Biochemist: The surface in question is a patch of strands and loops, part hydrophobic and part polar, on a DUF2190 domain-containing protein from the Terrabacteria group. The binder is a nanobody.

The target sequence, possibly a single domain of the protein, is: MATNIVFEDGDQLRVVCTAPTTPASGDPVLVGQLPGVALTDEDDDGYTTVKFNGVAELAVKGETTTNAAVAAGDILYYDAGVINKDSTNGVRFGYALGAVSSGATTKIRVKIGY

The starting nanobody is: QVQLVESGGGLVQAGGSLRLSCAASGYTDGIISYGWFRQAPGKEREGVAAMLTFNDNTLYADSVKGRFTISRDKGKNTVYLQMDSLKPEDTATYYCAAVVLTSADISKRHWGQGTQVTVSS

Predicted complex (target, then binder):
Amino acid sequence: MATNIVFEDGDQLRVVCTAPTTPASGDPVLVGQLPGVALTDEDDDGYTTVKFNGVAELAVKGETTTNAAVAAGDILYYDAGVINKDSTNGVRFGYALGAVSSGATTKIRVKIGY
Amino acid sequence: QVQLVESGGGLVQAGGSLRLSCAASGYTDGIISYGWFRQAPGKEREGVAAMLTFNDNTLYADSVKGRFTISRDKGKNTVYLQMDSLKPEDTATYYCAAVVLTSADISKRHWGQGTQVTVSS
């Protein structure tokens, strides 16, 4: 048995998020470059329980720096609180499992992380 | 440990500007974000701005977008909050924070002592 495992399960962890500034339940979040979705509001100590894998329904905007449609399978980025296709300004977040029309904001299923 | 020391607070008229500074020292290599928070008397602390250290991407609370700017000087381990078009509602104690990646807790937030900003009408 390995003795260097710290946590047997890393799917959900109580952490301090780096984004957004005040996480709320259901928000896409970051811990540095680690993408996730908040399962709870930030608690009084500044911690949030975050899911780092799986699939969540998230609002996704059809844009890069300009309007651009999202196709299923596209890589998505966390860009200042917006999930979109902007690889230049965003942090890699996951993969679209649905489509979003150019310029629209639509709730779609998103595979969290890589 | 990380130590954070804020400065630059004070009294300013509405519409005015202030620049807050936060000097970081100690174990700064592990910092994955810097943030500014504020707390007015009788209110909950709220996040104002954050900066991710790996690419310097910034995030802002809606109430301050377009008026406040977070920045840093990597050479001095100093983070700034430029506050423009100040309103009486911005009156609060402002705290610098840093999130450090740790092996045990994944991440932990460290706080400065706070600096008072008072905006008069």
């Amino acid at each position: 048995m390995a003795t260097n495992i710290v946590f047997e399960d890393g799917d959900q962890l109580r952490v301090v998020c780096t984004a957004p500034t005040t996480p709320a339940s259901g928000d896409p979040v970051l811990v540095g470059q680690l993408p996730g979705v908040a399962l709870t509001d930030e608690d009084d100590d500044g911690y949030t329980t975050v899911k780092f894998n799986g699939v969540a329904e998230l609002a996704v905007k059809g844009e890069t720096t300009t309007n651009a449609a999202v196709a299923a399978g596209d890589i998505l980025y966390y860009d200042a609180g917006v999930i979109n296709k902007d690889s230049t300004n965003g942090v890699r977040f996951g993969y679209a499992l649905g489509a979003v029309s150019s310029g629209a904001t639509t709730k779609i299923r998103v595979k969290i992380g890589y | 440990q990380v130590q954070l020391v804020e400065s630059g607070g004070g009294l300013v008229q509405a519409g005015g500007s202030l620049r807050l500074s936060c000097a970081a020292s100690g174990y700064t290599d592990g910092i994955i974000s810097y943030g500014w928070f504020r707390q007015a008397p009788g209110k909950e602390r709220e996040g104002v701005a954050a900066m991710l250290t790996f690419n310097d991407n910034t995030l802002y609370a809606d109430s301050v977008k377009g008026r406040f700017t977070i920045s840093r000087d990597k050479g001095k381990n100093t983070v700034y909050l430029q506050m423009d078009s100040l309103k009486p509602e911005d009156t609060a104690t402002y705290y610098c924070a840093a999130v450090v990646l740790t092996s045990a807790d994944i991440s932990k937030r460290h706080w400065g002592q706070g600096t008072q900003v008072t905006v008069s009408s």

How should I read the results?

Structural biologist: None of these binders has been made or assayed, so structures and binding effects alike are predictions. Numbering is sequential along each chain, with no antibody scheme. Each round mutates the working design, meaning the best so far, and is judged against it.

Biochemist: Is the p.Thr58Ser variant a stronger binder than the starting nanobody?

Structural biologist: No, it is predicted to be about equivalent. This CDR2 mutation removes a methyl group and keeps the hydroxyl. Neither version can be placed reliably on the target, so there are no contacts to compare, and Thr58 stays.

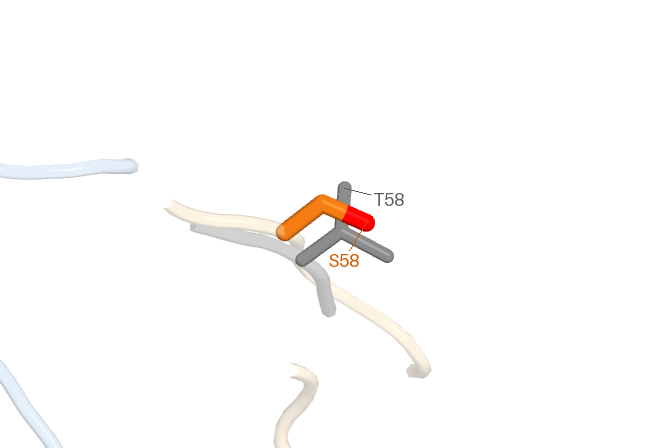
The p.Thr58Ser site, with the old side chain gray and the new one orange; target residues, blue in close-ups, are too distant to appear. Dashes in these pictures mark polar contacts in a single prediction; the text goes by what most predictions agree on, which may be fewer bonds.

Biochemist: How does p.Ser33Gly + p.Leu52Val + p.Ile106Phe change binding?

Structural biologist: It boosts predicted binding, and a defined pose emerges. In CDR3, Phe106 lies against target Leu13, Val15, Val31 and Leu34, a hydrophobic cluster well suited to an aromatic ring. Val52 in CDR2 rests on target Gly32, while Gly33 in CDR1 grazes target Thr18. No single mutation can take the credit, and all three enter the working design.

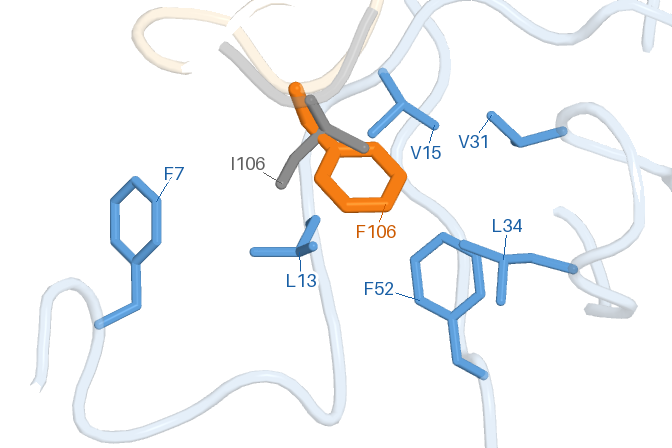
The p.Ile106Phe site with target Leu13, Val15, Val31 and Leu34.

Biochemist: Does p.Leu59Phe + p.Ser103Arg + p.Ser107Asn weaken or strengthen binding?

Structural biologist: It weakens computed binding and leaves the pose uncertain. In the working design, Leu59 of CDR2 sits against target Pro20 and Ala80. In CDR3, Ser107 hydrogen-bonds to the backbone of target Val16, and Ser103 has no consistent partner. Each replacement is larger, so crowding is plausible, though I cannot say where. None is kept.

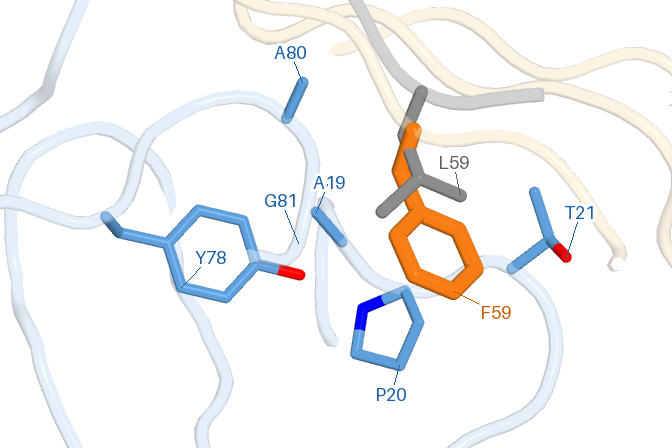
The p.Leu59Phe site with target Pro20, Tyr78 and Ala80.

Biochemist: Is p.Leu59Ser + p.Leu101Tyr a stronger binder than the working design?

Structural biologist: Yes, it is predicted to be stronger. Leu101 in CDR3 has no lasting contact, whereas Tyr101 hydrogen-bonds to the backbone of target Val31 and leans on target Leu34. Ser59 gives up leucine's packing and only skims target Ala19, Pro20 and Thr21, while binder Ala50 gains contact with that threonine. Tyrosine's combination of ring and hydroxyl may explain the gain, but its effect is not isolated. Both mutations carry forward.

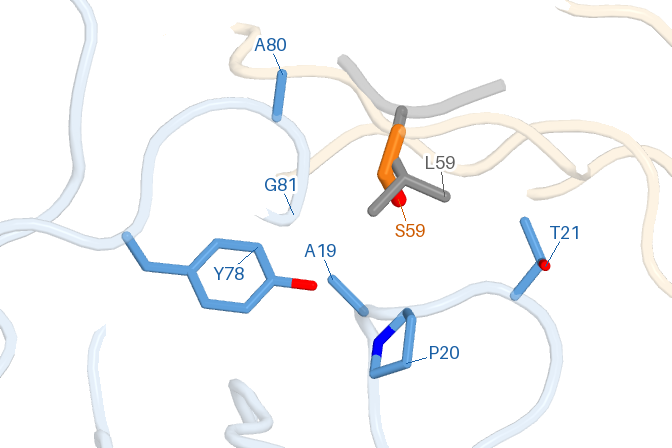
The p.Leu59Ser site with target Ala19, Pro20, Thr21 and Ala80.

Biochemist: Briefly, what does p.Ser107Ile do to binding?

Structural biologist: It erodes modelled binding. Isoleucine reaches target Val31 but has no hydroxyl to keep serine's bond to the target Val16 backbone. Binder Tyr101 also loses its hydrogen bond, and binder Phe106 loses target Val31 and Leu34. I infer that the added bulk unsettles its CDR3 neighbours. Ser107 stays.

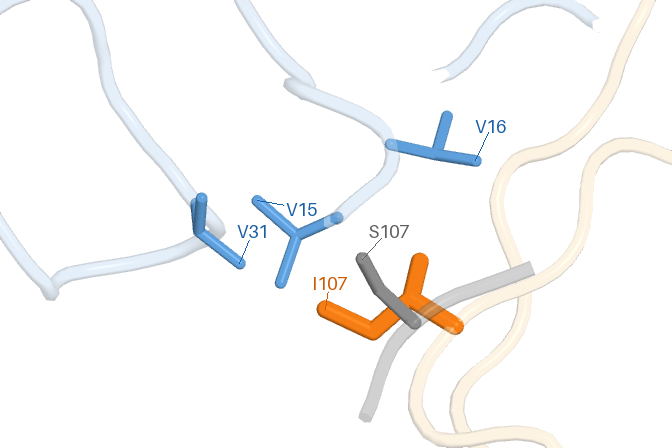
The p.Ser107Ile site with target Val15, Val16 and Val31.

Biochemist: Does p.Phe106Met + p.Ser107Leu strengthen binding or weaken it?

Structural biologist: It greatly weakens predicted binding. Flexible Met106 finds no stable hold on the cluster that phenylalanine covers, and Leu107 trades serine's hydrogen bond for contact with target Val15 and Val31. Binder Tyr101 loses its backbone bond, and binder Asn57 loses a bond to target Asp79 while gaining contact with target Val91. Hydrophobicity alone seems insufficient here, and the pair is dropped.

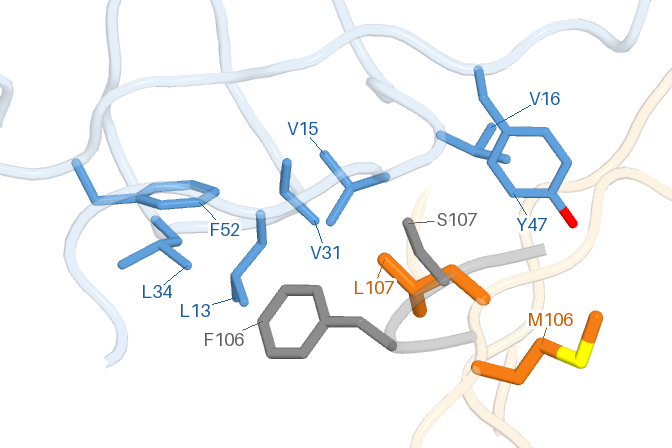
The p.Phe106Met + p.Ser107Leu sites with target Leu13, Val15, Val16, Val31 and Leu34.

Biochemist: Does p.Ala50Val bind more strongly than the working design?

Structural biologist: Yes, far more strongly in the prediction. Alanine at this CDR2 position packs only against target Thr21, while valine spans target Thr18, Ala19, Pro20 and Thr21. Its two extra methyl groups probably fill space beside that loop and bury nonpolar surface with little loss of flexibility. Val50 joins the working design.

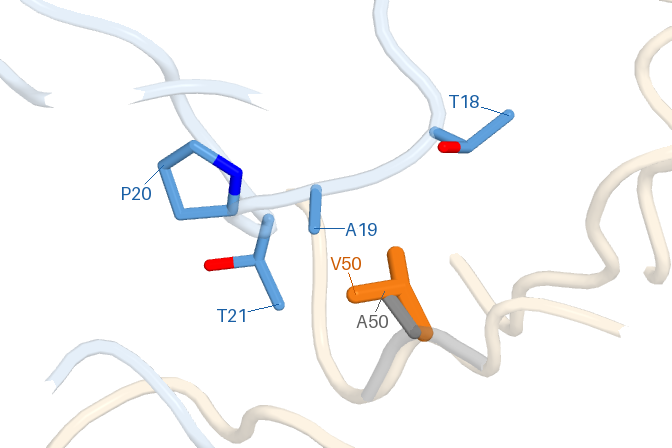
The p.Ala50Val site with target Thr18, Ala19, Pro20 and Thr21.

Biochemist: What is the effect of p.Gly33Thr on binding?

Structural biologist: It sharply erodes expected binding. Gly33 only brushes target Thr18, yet with threonine the nanobody has no dependable placement. There may be no room for a branched side chain, or CDR1 may need a backbone shape that glycine allows. Even a residue with so little contact can matter, and glycine stays.

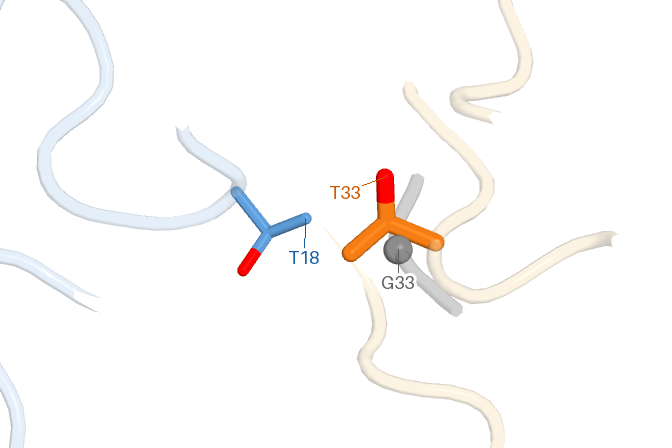
The p.Gly33Thr site with target Thr18.

Biochemist: Which way does p.Gly33Thr + p.Phe106Tyr move binding?

Structural biologist: Predicted binding is much weaker, with no settled pose, so neither is adopted. Tyrosine would bring a hydroxyl into the hydrophobic cluster around target Leu13 and Val15, which could be costly. But p.Gly33Thr alone already causes a large loss, so this round says little about tyrosine.

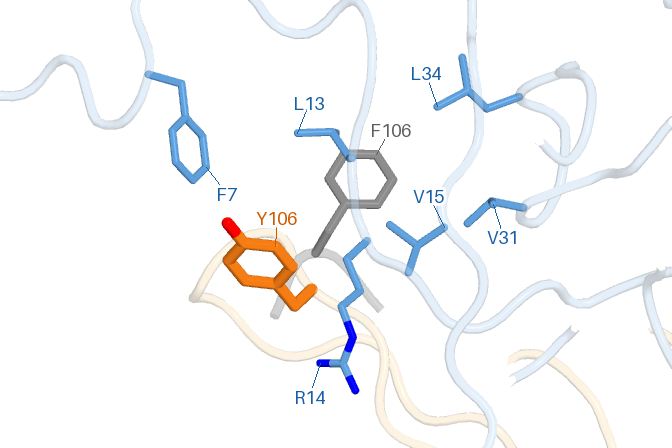
The p.Phe106Tyr site with target Leu13, Val15, Val31 and Leu34.

Biochemist: Is p.Asn55Asp + p.Asp105Glu + p.Arg109Gly a stronger binder?

Structural biologist: No, it is computed to be far weaker and cannot be placed with confidence. In the working design, Asn55 of CDR2 hydrogen-bonds to the backbone of target Asn89 and Gly90. In CDR3, Asp105 bonds to target Tyr47, while Arg109 lies on target Val16, bonds to the target Cys17 backbone and forms a salt bridge with target Glu42. Aspartate lacks asparagine's amide donor, glutamate lengthens the reach and glycine removes the side chain. Any could contribute, and all are discarded.

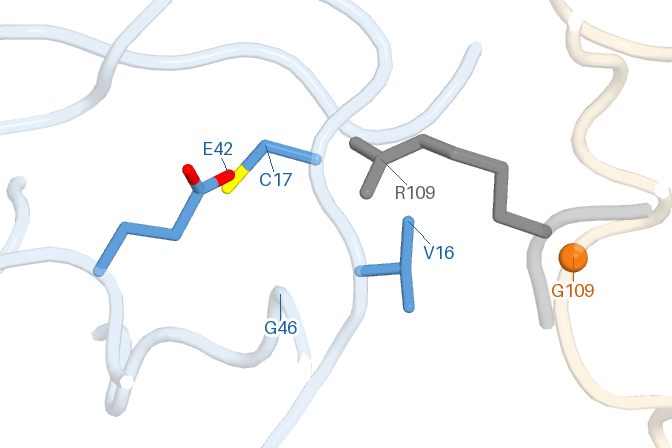
The p.Arg109Gly site, laid onto the working design's pose, with target Val16, Cys17 and Glu42.

Biochemist: How does binding respond to p.Val50Pro + p.Phe54Leu?

Structural biologist: It falls steeply in the prediction. Pro50 keeps target Ala19 and Thr21 but loses target Thr18 and Pro20. Leu54 in CDR2 retains phenylalanine's contact with target Gln33 and adds target Val91. Binder Phe37, Asp105 and Ser107 gain packing too, without rescuing the variant. Proline may fit the loop poorly or distort the binder's backbone, though losing the aromatic ring could also matter. Neither is kept.

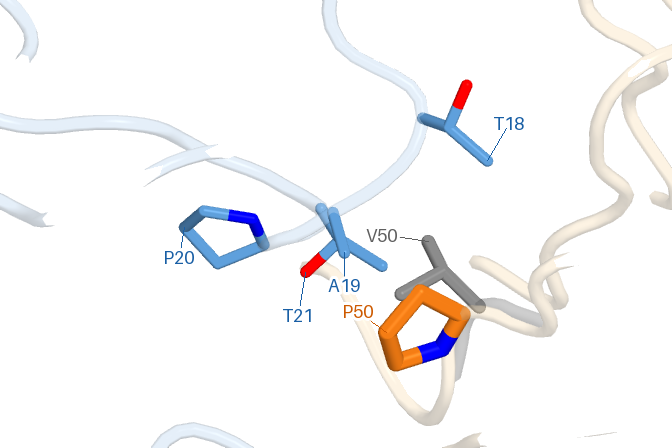
The p.Val50Pro site with target Thr18, Ala19, Pro20 and Thr21.

Biochemist: Does p.Asn57Val + p.Asp105Asn + p.Arg109Tyr weaken or strengthen binding?

Structural biologist: It weakens modelled binding severely, and no trustworthy pose remains. Asn57 in CDR2 normally hydrogen-bonds to target Asp79 and the backbone of target Ala80 and Asn89, which valine's side chain cannot do. Asn105 removes the charge beside target Tyr47, and Tyr109 cannot form a salt bridge with target Glu42. Lost polar pairing is a likely cause, and the working design stands.

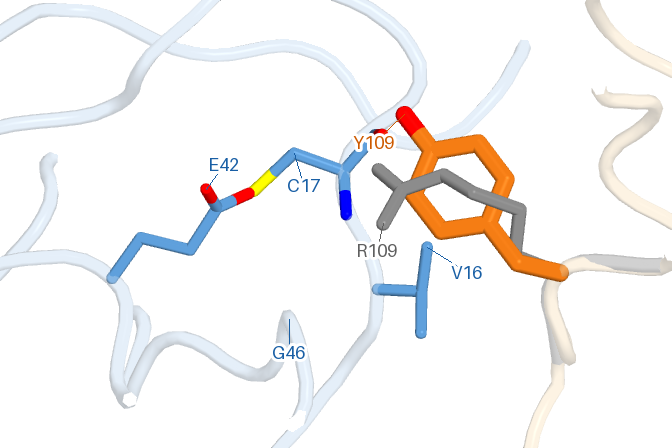
The p.Arg109Tyr site, laid onto the working design's pose, with target Val16, Cys17 and Glu42.

Biochemist: Does p.Ile32Phe + p.Val50Ile + p.Val99Leu make a stronger binder?

Structural biologist: No, a far weaker one by prediction, with its placement unresolved. In the working design, Ile32 of CDR1 touches target Thr18, Val31 and Gly32, and Val99 of CDR3 touches target Val16 and Thr18. Binder Val50 meets the same threonine, so enlarging all three may overfill the space around it. The smaller residues stay.

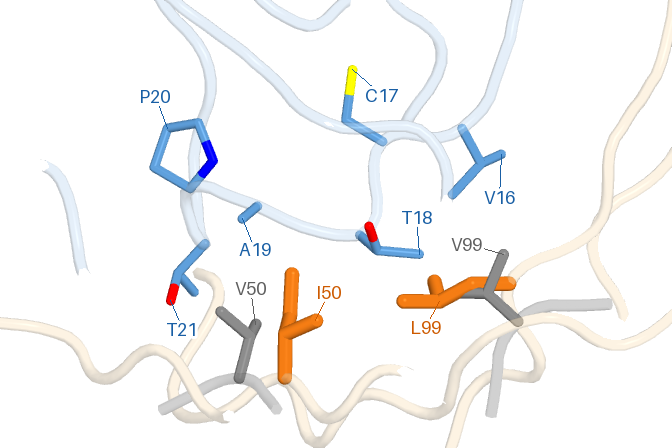
The p.Val50Ile + p.Val99Leu sites with target Val16 through Thr21.

Biochemist: How does p.Ile32Thr + p.Gly33Arg + p.Val50Tyr change binding?

Structural biologist: It heavily erodes predicted binding, leaving no clear pose. Thr32 offers less nonpolar surface than isoleucine to target Val31, while Arg33 and Tyr50 put large side chains where small ones face the loop around target Thr18. I suspect crowding, but cannot separate the effects. None carries forward.

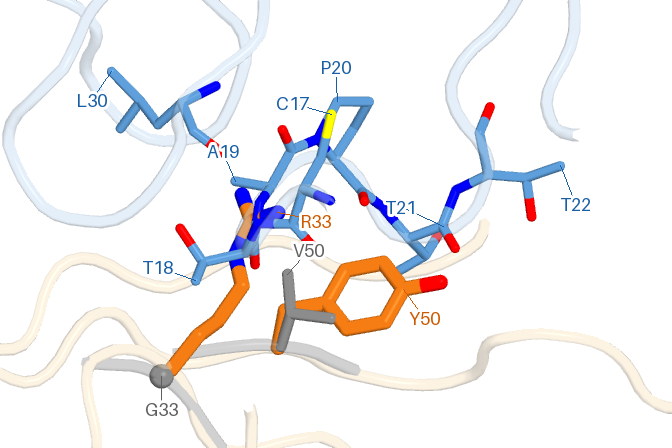
The p.Gly33Arg + p.Val50Tyr sites, laid onto the working design's pose, with target Cys17 through Thr22.

Biochemist: Does p.Ser107Leu on its own strengthen or weaken binding?

Structural biologist: It weakens computed binding. Leucine meets target Val15 and Val31 but forfeits the bond to the target Val16 backbone. Binder Tyr101 loses its hydrogen bond and its contact with target Leu34, and binder Phe106 loses target Val31. As with isoleucine, the new packing seems to come at the neighbours' expense, so serine remains.

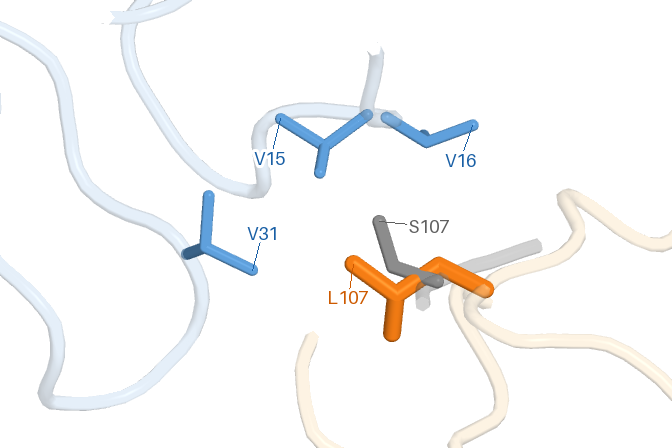
The p.Ser107Leu site with target Val15, Val16 and Val31.

Biochemist: Is p.Asp105Leu + p.Arg109Lys stronger than the working design?

Structural biologist: No, it is predicted to be weaker. Leu105 loses the hydrogen bond to target Tyr47 and merely grazes target Val15. Lys109 still rests on target Val16, as binder Ser107 now does, but loses the links to target Cys17 and Glu42. That suggests positive charge alone cannot replace arginine's reach and branched hydrogen-bonding group, although either mutation could drive the decline. Both are set aside.

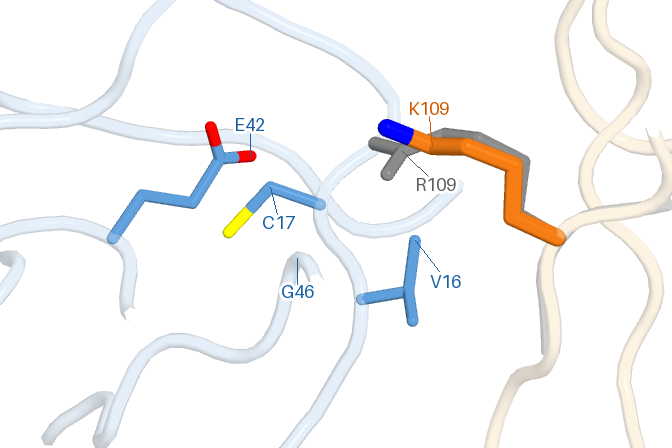
The p.Arg109Lys site with target Val16, Cys17 and Glu42.

Biochemist: What does p.Asn55Pro + p.Tyr101Ile + p.Arg109Tyr do to binding?

Structural biologist: It greatly reduces expected binding, and the pose becomes unreliable. The original side chains all hydrogen-bond to target backbone: Asn55 at target Asn89 and Gly90, Tyr101 at target Val31, and Arg109 at target Cys17. Proline and isoleucine side chains cannot do that, and tyrosine lacks arginine's charge. Several anchors probably go at once, and the variant is dropped.

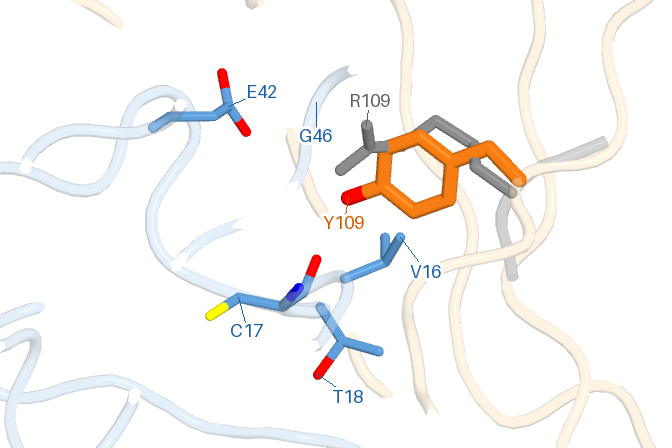
The p.Arg109Tyr site, laid onto the working design's pose, with target Val16, Cys17, Thr18 and Glu42.

Biochemist: Does p.Val50Ala + p.Phe54Ile + p.Ser59Leu weaken or strengthen binding?

Structural biologist: It weakens predicted binding by a wide margin. Ala50 only skims target Thr18 and Thr21, Ile54 keeps target Gln33, and Leu59 packs against target Ala19, Pro20, Tyr78, Ala80 and Gly81, a region serine hardly reaches. Given valine's earlier gain on its own, its removal is the likeliest cause, and the extra packing does not compensate. The working design is unchanged.

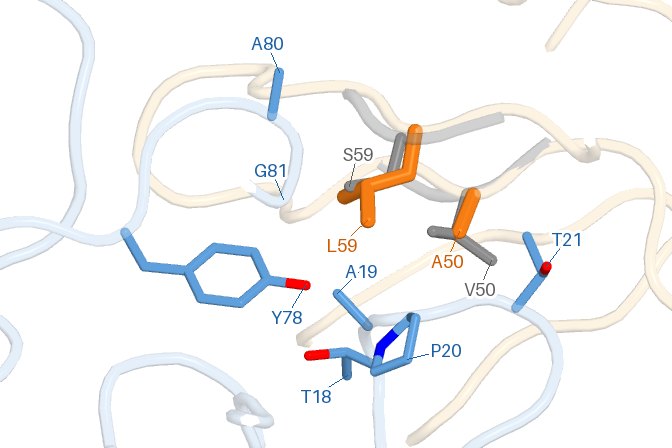
The p.Val50Ala + p.Ser59Leu sites with target Thr18 through Thr21, Tyr78 and Ala80.

Biochemist: Is p.Thr58Ile + p.Val99Pro a stronger binder?

Structural biologist: No, it is modelled as far weaker. The mutated residues' own contacts do not explain this, since Ile58 still brushes target Ala80 and Pro99 still meets target Val16 and Thr18. However, binder Asn55 loses its bond to target Asn89, and binder Asn57 loses its bond to target Ala80 and its packing on target Asp79. New contacts with target Val91 and Tyr47 appear, so the interface may shift at CDR2's expense. Neither mutation is kept.

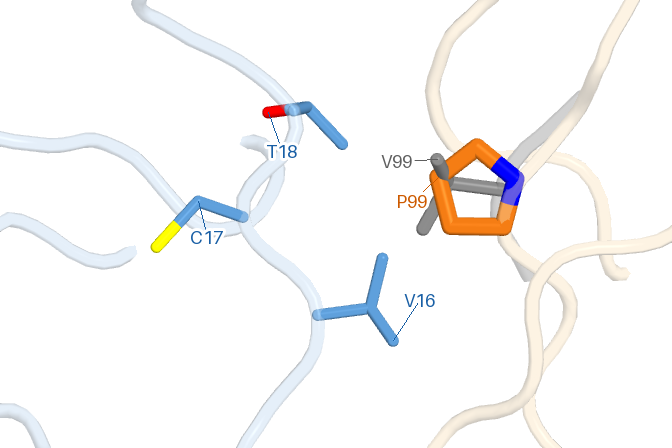
The p.Val99Pro site with target Val16, Cys17 and Thr18.

Biochemist: Which design comes out best overall?

Structural biologist: The one carrying p.Ser33Gly + p.Ala50Val + p.Leu52Val + p.Leu59Ser + p.Leu101Tyr + p.Ile106Phe. It is predicted to bind far better than the starting nanobody, with a confidently modelled interface.

Its sequence is: QVQLVESGGGLVQAGGSLRLSCAASGYTDGIIGYGWFRQAPGKEREGVAVMVTFNDNTSYADSVKGRFTISRDKGKNTVYLQMDSLKPEDTATYYCAAVVYTSADFSKRHWGQGTQVTVSS

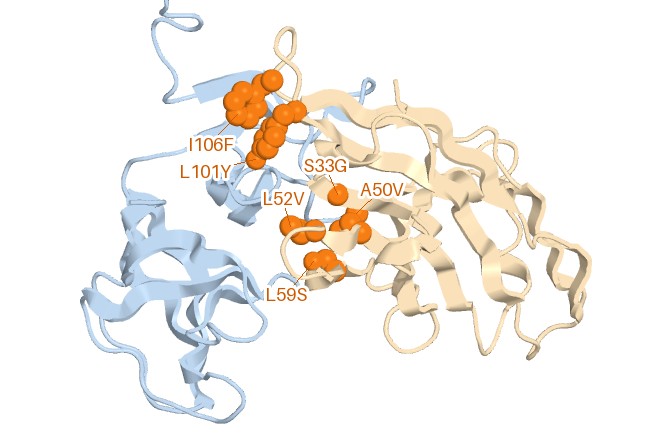
The whole final complex, with the target pale blue, the binder pale orange and the side chains that differ from the start as orange spheres.

Biochemist: So what does this target want from a binder?

Structural biologist: The predictions favor closely fitted hydrophobic packing alongside specific hydrogen bonds. Binder Phe106 covers target Leu13, Val15, Val31 and Leu34, and binder Tyr101 adds a second ring and a backbone bond. Around target Thr18, they favor the binder's aliphatic Ile32, Val50 and Val99, with glycine at 33. Val50 and Gly33 each have support from a single mutation. Binder Val52 and Phe54 cover target Gly32 and Gln33.

Among the polar positions, they favor amides at binder 55 and 57 for the region around target Asp79 and Asn89, aspartate at 105 for target Tyr47, a small hydroxyl side chain at 107 for the target Val16 backbone, and arginine at 109 for target Cys17 and Glu42. Apart from Ser107, these preferences rest on combined mutations and are less certain.

The predictions argue against adding bulk around target Thr18, putting alanine at binder 50 or a large hydrophobic residue at 107, and giving up hydrogen bonds for extra packing. Variants with proline at binder 50, 55 or 99 also fare poorly, though always alongside other mutations.